# Shaping a minibinder against a Fusarium protein

The target is a protein encoded on chromosome 1 of the fungus Fusarium, and the sequence used here may be only one domain of it.

Target sequence: MVQLVTVALHHRDHFSVGNARRVFDKQAYHWSIMIIPEGGQSENCHSFDATDASHINPVTFRMNNPTMDWWFRSELDIKPQRHEKLLGRIVIGEMPDEVSGEELGDFFQGIPLPMKNTNPQQSSVTWIMDAIQALQEKGWTHDFDLDRFKNFAVTYADEKMKGAEAEEPDLKFYESWKASVL

The starting design is a 65-residue minibinder: GNDVYIDPAKFKKLQIYVLLLARLEKENKRLKGKDKSLRARIKKLKKMIKDFSKQNPDVADVFFN

Folding the sequences together gives this model.
């Protein structure tokens, strides 16, 4: 049995709409990896991302991460519904079910975090591109053009924002490499 | 695309403030609704106590004195 390797797209509220969507372009969405066990049949997944998440105390207004520094987030065996802003997941490959969540955490923790104040800017998109390259080196994704994938993923997220869910499943296969098996 | 640079960290900070404000305003509205309901119940019960005391002055005298 295999685990599905997916790129998950999440909306970012004000980033993802209006003028900000155009200003931030591919960074208007948050990008993460989700690994789905049991050939995608599991109700649970493993989630990995580089995030600048910060939380504000509603009484004192102090923030835990006030400078929006990037940090690695690893969440094992969670329900995807925990991510309330999840728009959808794009399948890009597969790996053996025997690869544990802990091994995956170690693998993805080795991917360099985005750096703040760089030119060009880095983001969760930067981290995901580096993660895909590492997955390709492992043979867990096929070799595909990353710029084309970025455009595909953003278009997919844009469609999900418009409520086109009735025509698409919870999972979208990239370049239909898996279609002949299904 | 119009070559405008917007610092994403500052944009995110503003979003955090705006979202917290919306949450607090919603809770304030809920609490005001609850307060209004409680004030109405208090007013009704005060009237019931007043009417009962008027109808039963011997009981009321012992109870309140």

The site on the target combines a helical region, including His14, Phe15 and Phe24, with loops carrying Arg12, Asp52, Ile56, Phe61, Met68 and Gln121. All structures and binding changes here are computed, and none has been checked by measurement. Each mutant is made from, and compared with, the best design so far, called the incumbent.

## K13R and Q15S

Problem: The starting design has no reliable placement on the target, so Lys13 and Gln15 in its first helix have no assignable contacts. What happens when they become arginine and serine?

Solution: The pair is predicted to improve binding, and the mutant becomes the incumbent. Arg13 hydrogen-bonds to the backbone of the target's Pro66, while Ser15 rests against the target's His14 and hydrogen-bonds to it. These bonds may help fix the helix's position, though neither edit can be credited alone.

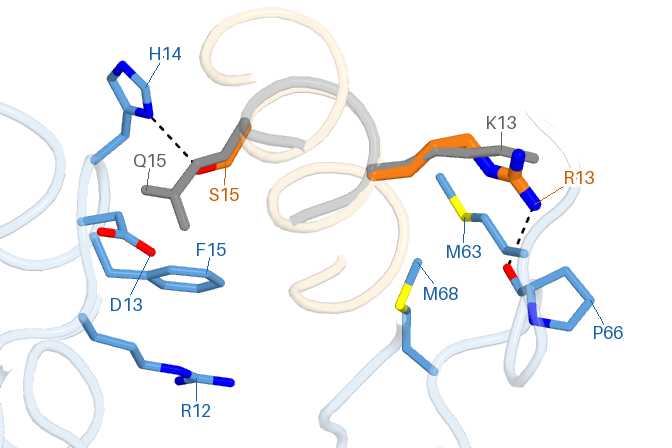
Q15S and K13R are shown with the target's His14 and Pro66, with old side chains gray, new ones orange and target residues blue. Only one of the repeated predictions is pictured each time, with dashes for its possible hydrogen bonds; the text counts only contacts that most of the models share.

## L19I and L20M

Problem: The binder's Leu19 lies against the target's Asp13 and His14, and Leu20 against its Ile56, Pro58 and Phe61. Are other hydrophobic residues interchangeable with these leucines?

Solution: This mutant is predicted to impair binding. Ile19 keeps the same partners, but Met20 retains only Ile56 and Pro58. Losing Phe61 may be the cost, and isoleucine's branching near the backbone also suits a helix less well.

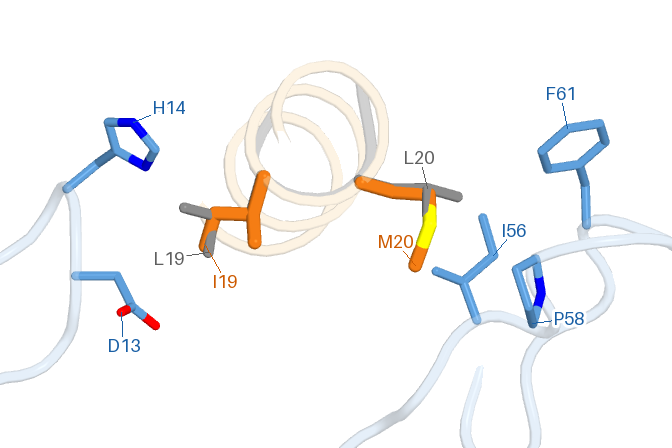
L20M and L19I appear with the target's Asp13, His14, Ile56, Pro58 and Phe61.

## R13I and S15Q

Problem: The binder's Arg13 and Ser15 hydrogen-bond to the target's Pro66 backbone and His14, respectively. What follows from isoleucine at 13 and a return to glutamine at 15?

Solution: The edits are predicted to impair binding, and the placement becomes uncertain. Isoleucine's side chain cannot donate a hydrogen bond, a plausible cause, although the edit at 15 may contribute.

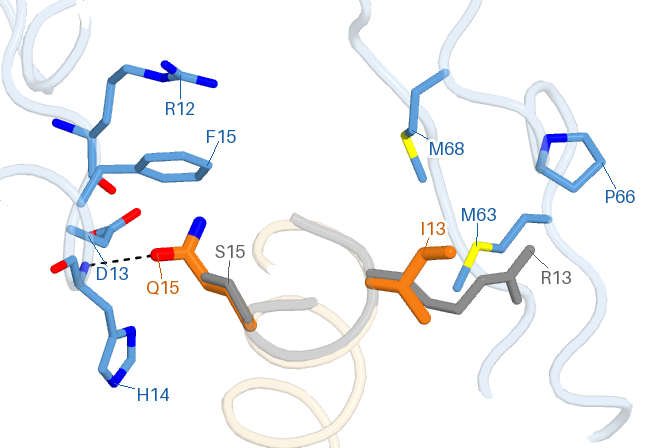
S15Q and R13I are drawn with the target's His14, Met63, Pro66 and Met68.

## S15Q and K54E

Problem: The binder's Ser15 touches the target's His14, whereas Lys54, in the second helix, has no lasting target contact. How does glutamine at 15 fare alongside a charge reversal at 54?

Solution: A large impairment of binding is predicted, with no dependable docking. The bond to His14 may be disturbed, or Glu54 may alter the binder's own electrostatics. The contacts cannot settle which.

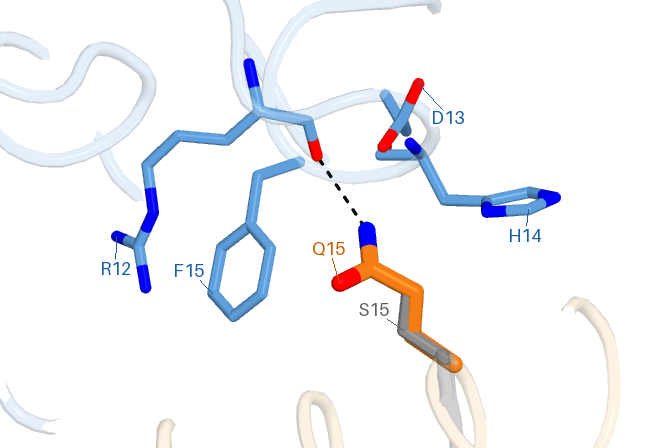
S15Q is shown beside the target's Arg12, Asp13, His14 and Phe15.

## F11R and L19I

Problem: The binder's Phe11 nestles among the target's His14, Phe15, Ala20 and Phe24, and Leu19 meets its Asp13 and His14. Can arginine and isoleucine take their places?

Solution: Together they are predicted to impair binding severely, leaving no trustworthy complex. Ile19 kept its contacts in an earlier mutant, so suspicion falls on Arg11, which would bring a charge into a largely nonpolar pocket.

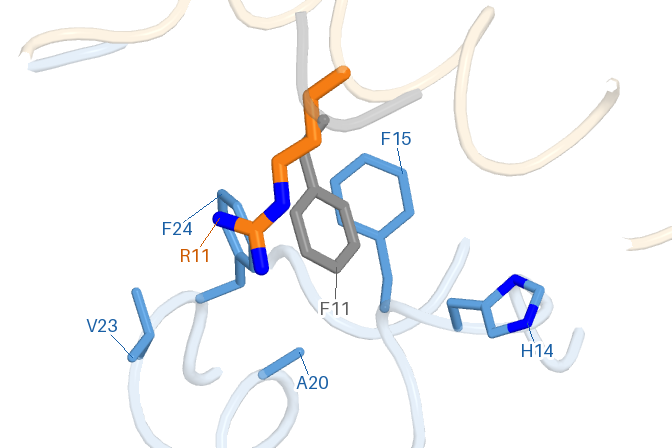
F11R, laid onto the earlier design's pose, is shown with the target's His14, Phe15, Ala20 and Phe24.

## S15Q and Y17W

Problem: The binder's Tyr17 leans on the target's Ile56 and Met63, while Ser15 bonds to its His14. What does a larger ring at 17 do, paired with glutamine at 15?

Solution: This combination is predicted to impair binding greatly, and its position is unresolved. Tryptophan may fit poorly against that loop, but its effect cannot be separated from glutamine's.

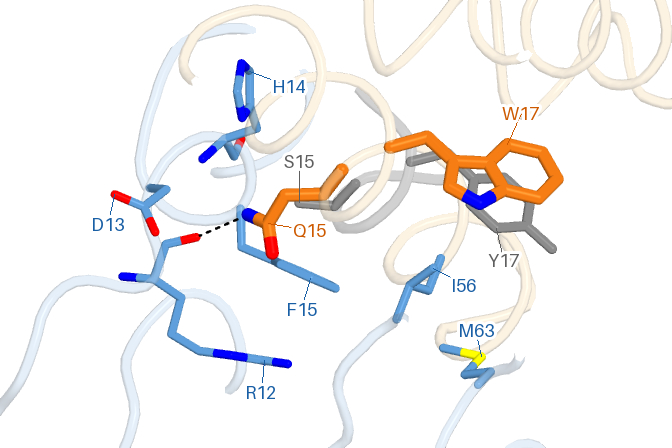
S15Q and Y17W appear with the target's His14, Ile56 and Met63.

## S15Q and F64S

Problem: Phe64, in the binder's third helix, makes no persistent target contact. What if it becomes serine while Ser15, the partner of the target's His14, becomes glutamine?

Solution: Predicted binding is badly impaired, and no convincing arrangement emerges. Phe64 might support the binder's own fold. S15Q has accompanied several losses, but always with another edit, so its role remains open.

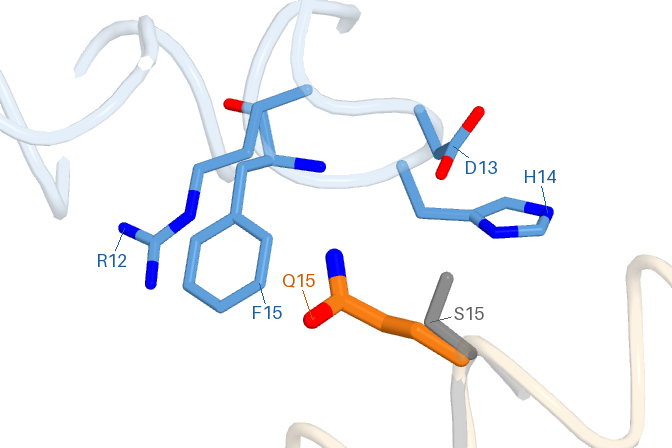
S15Q, overlaid on the earlier design's pose, is drawn with the target's Arg12, Asp13, His14 and Phe15.

## Y5H and F11Q

Problem: Tyr5, in the binder's opening loop, hydrogen-bonds to the target's Gln121, and Phe11 occupies the pocket by the target's Phe15 and Phe24. Will histidine and glutamine serve?

Solution: They are predicted to impair binding sharply, with no secure placement. Histidine can still form hydrogen bonds, whereas glutamine cannot supply a broad nonpolar face, making position 11 the likelier cause.

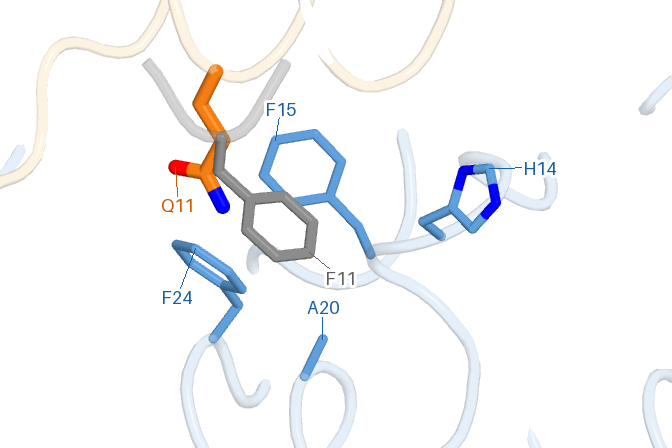
F11Q, set onto the earlier design's pose, appears with the target's His14, Phe15, Ala20 and Phe24.

## V4L and K12T

Problem: The binder's Val4 only grazes the target's Val23. Lys12 lies along the target's Phe15 and Met68 and forms a salt bridge with its Asp52, but is also near its positively charged Arg12. What do leucine and threonine bring?

Solution: The mutant is predicted to impair binding heavily and has no reliable orientation. Threonine removes the like charge but may be too short to reach Asp52 or cover the nonpolar neighbors. Leu4's share is unknown.

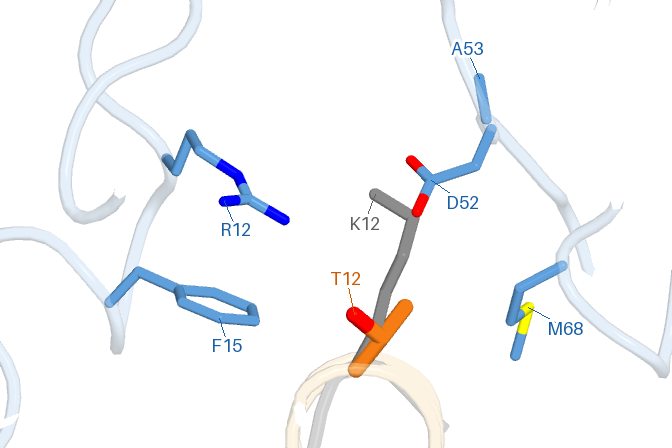
K12T is shown with the target's Arg12, Phe15, Asp52 and Met68.

## I6K and I16V

Problem: The binder's Ile6 covers the target's Val23 and Phe24, and Ile16 sits against its Ile56, Met63 and Met68. How do lysine at 6 and the smaller valine at 16 compare?

Solution: Binding is predicted to be much impaired, and the docking is uncertain. Lysine would put charge on a greasy patch, and valine could leave a gap. Either might account for the loss.

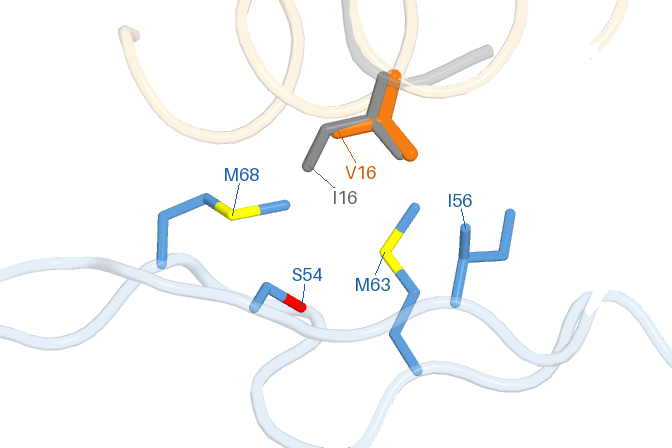
I16V, laid onto the earlier design's pose, is drawn with the target's Ile56, Met63 and Met68.

## L20Y and L24V

Problem: The binder's Leu20 meets the target's Ile56, Pro58 and Phe61, while Leu24 just brushes its Pro58. What comes of enlarging the first to tyrosine and shrinking the second to valine?

Solution: The exchange is predicted to impair binding substantially, without a credible complex. Tyrosine's rigid ring may not fit where leucine does, and valine is less favorable in a helix.

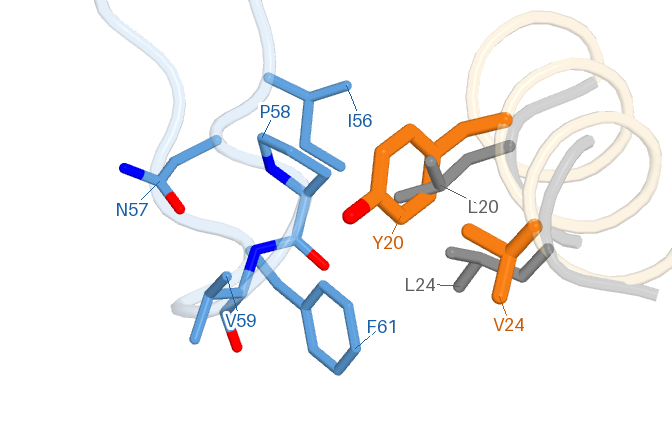
L20Y and L24V, overlaid on the earlier design's pose, appear with the target's Ile56, Pro58 and Phe61.

## A9Y and K12F

Problem: The binder's Ala9 and Lys12 both touch the target's Met68, and Lys12 also contacts its Phe15 and Asp52. What do aromatic rings do at these positions?

Solution: They are predicted to impair binding severely, and the binder finds no clear position. Phenylalanine offers Asp52 no hydrogen-bond donor, and tyrosine may crowd the space alanine occupies.

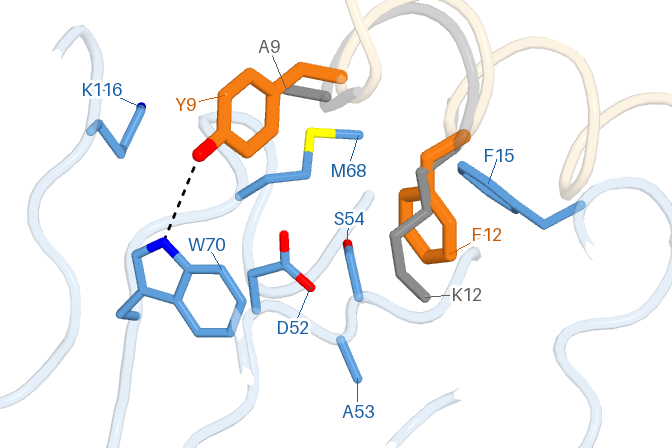
K12F and A9Y are shown with the target's Phe15, Asp52, Met68 and Trp70.

## F11K and L20A

Problem: The binder's Phe11 contacts the target's helical region around Phe15 and Phe24, and Leu20 its loop around Ile56 and Phe61. What is the effect of lysine and alanine?

Solution: A major impairment of binding is predicted, with the placement in doubt. Lysine would bring charge into the aromatic pocket, while alanine gives up most of leucine's surface. Both hydrophobic contacts probably suffer.

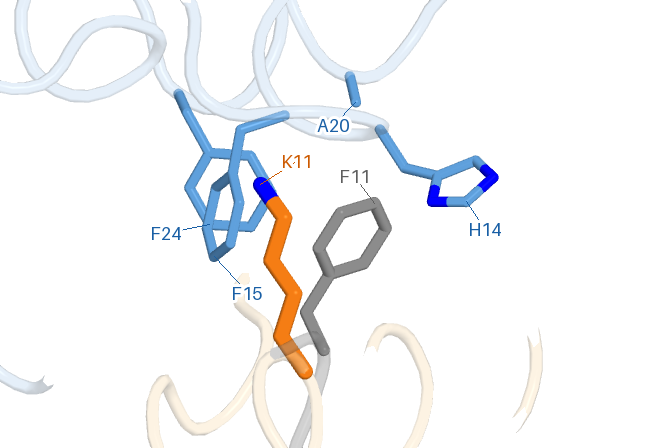
F11K, set onto the earlier design's pose, is shown with the target's His14, Phe15, Ala20 and Phe24.

## P8G and K12R

Problem: The binder's Pro8 rests on the target's Phe24 and Gln121, and Lys12 pairs with its Asp52 near its Arg12. How do glycine and arginine fare?

Solution: These edits are predicted to impair binding, less drastically than in the previous mutant, though the docking is again unreliable. Glycine gives up proline's ring and rigidity, and arginine keeps the potentially repulsive charge. Their contributions cannot be separated.

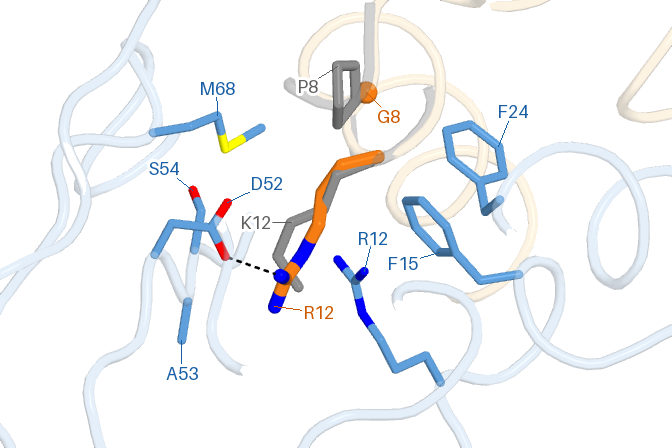
K12R and P8G appear with the target's Arg12, Phe15, Phe24 and Asp52.

## Y5I and I16N

Problem: The binder's Tyr5 bonds to the target's Gln121, and Ile16 lies among its Ile56, Met63 and Met68. What if 5 turns aliphatic and 16 turns polar?

Solution: The result is predicted to impair binding greatly, with no settled arrangement. Asparagine's amide probably lacks good partners among those nonpolar side chains, and Ile5 cannot reproduce tyrosine's hydrogen bond.

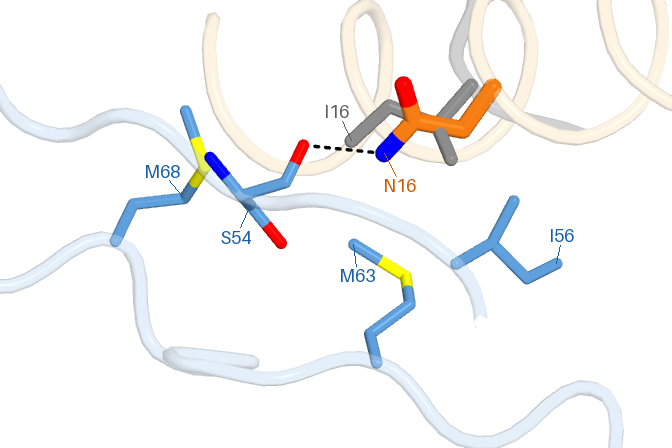
I16N is drawn with the target's Ser54, Ile56, Met63 and Met68.

## K12Q and L45A

Problem: The binder's Lys12 touches the target's Phe15, Met68 and Asp52, close to its Arg12. Leu45, in the second helix, has no stable target contact. What do glutamine and alanine change?

Solution: This pair is predicted to improve binding greatly, and the mutant becomes the incumbent. Gln12 keeps Phe15 and Met68 and hydrogen-bonds to Asp52, while Ala45 touches the target's Phe61. Elsewhere, the binder's Ile6 backbone bonds to the target's Gln121, Ile16 reaches the target's Ser54, and Arg23 meets the target's Pro58.

Glutamine plausibly satisfies Asp52 without repelling Arg12, and alanine may let the second helix approach more closely. Neither edit is tested alone.

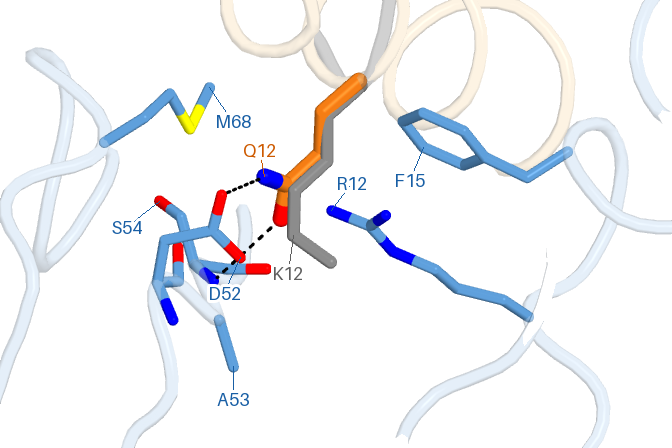
K12Q is shown with the target's Arg12, Phe15, Asp52 and Met68.

## F11L and V62A

Problem: The incumbent's Phe11 contacts the target's His14, Phe15, Ala20 and Phe24, and Val62, in the third helix, its Asn19, Ala20 and Val23. Are smaller nonpolar residues enough?

Solution: They are predicted to impair binding severely. Leu11 retains only Phe15 and Phe24, and Ala62 merely skims Asn19 and Ala20. The binder's Val18 and Leu19 lose the target's His14, Gln12 shifts its bond to the backbone of the target's Asp52, and Arg13 gains the target's Met63. An underfilled interface seems to let the binder slip.

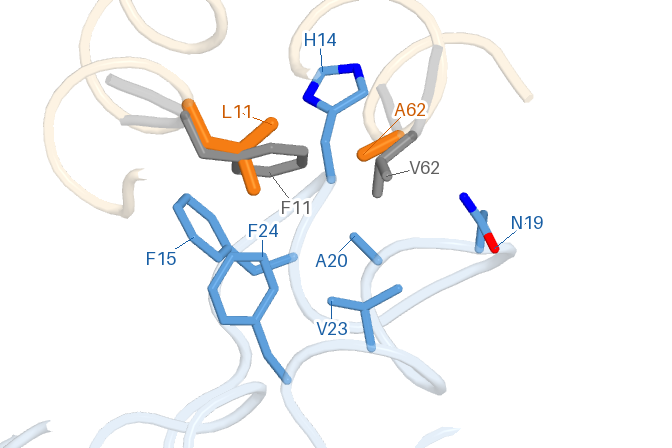
F11L and V62A appear with the target's His14, Phe15, Asn19, Ala20, Val23 and Phe24.

## Y5F and S15Q

Problem: In the incumbent, Tyr5 lies against the target's Gln121 without a hydrogen bond, and Ser15 bonds to the target's His14. What do phenylalanine and glutamine do in this setting?

Solution: Binding is predicted to be essentially unchanged, so the incumbent stays. Phe5 keeps Gln121, and Gln15 keeps His14 while adding bonds to the backbone of the target's Arg12 and His14. These gains may be offset as the binder's Ile6, Val18 and Leu19 lose the target's Gln121, His14 and Asp13, respectively. Glutamine can evidently fit at 15, so it cannot simply be blamed for the earlier losses.

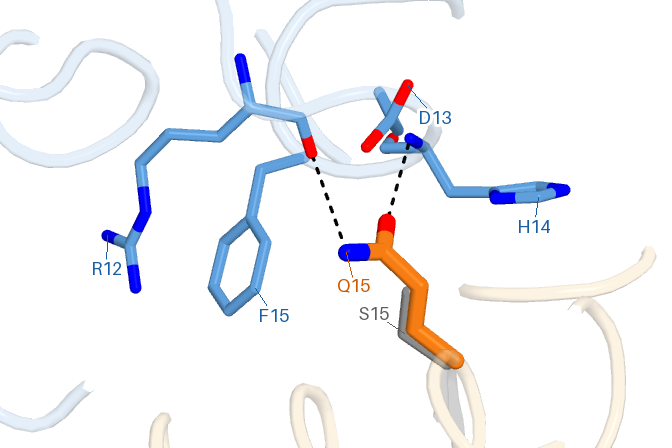
S15Q is drawn with the target's Arg12, Asp13, His14 and Phe15.

## The best design

The best design carries K13R, Q15S, K12Q and L45A. It is predicted to bind far better than the start, with a confidently modelled interface.

Its sequence: GNDVYIDPAKFQRLSIYVLLLARLEKENKRLKGKDKSLRARIKKAKKMIKDFSKQNPDVADVFFN

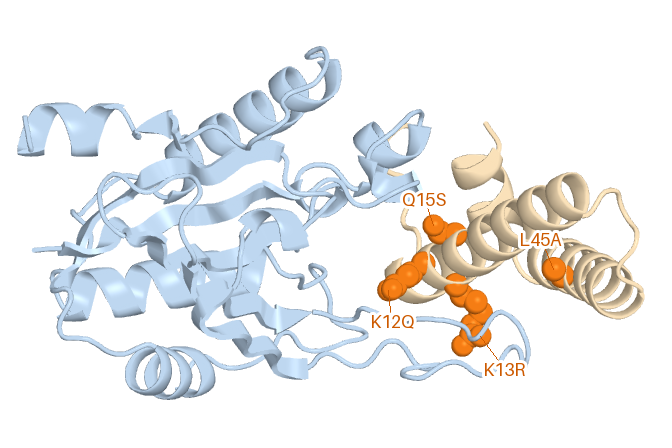
The whole complex is shown with the target pale blue, the binder pale orange and side chains differing from the start as orange spheres.

## What this target wants

Since the edits come in pairs, these preferences are inferences. The predictions favor a first helix with well-fitted hydrophobic side chains: Phe11 in the pocket by the target's Phe15 and Phe24, Ile16 against its Ile56, Met63 and Met68, and Leu20 against its Pro58 and Phe61. The binder's Ile6, Pro8 and Val62 extend this coverage around the target's Val23 and Phe24, and a small Ala45 sits against the target's Phe61.

Among the binder's polar positions, the predictions favor a neutral donor at 12 long enough to reach the target's Asp52, arginine at 13 for the target's Pro66 backbone, and serine, or in some settings glutamine, at 15 for the target's His14. They disfavor charged or polar residues at 6, 11 and 16, shrinking the hydrophobic anchors, bulkier rings at 9, 17 and 20, and positive charge beside the target's Arg12.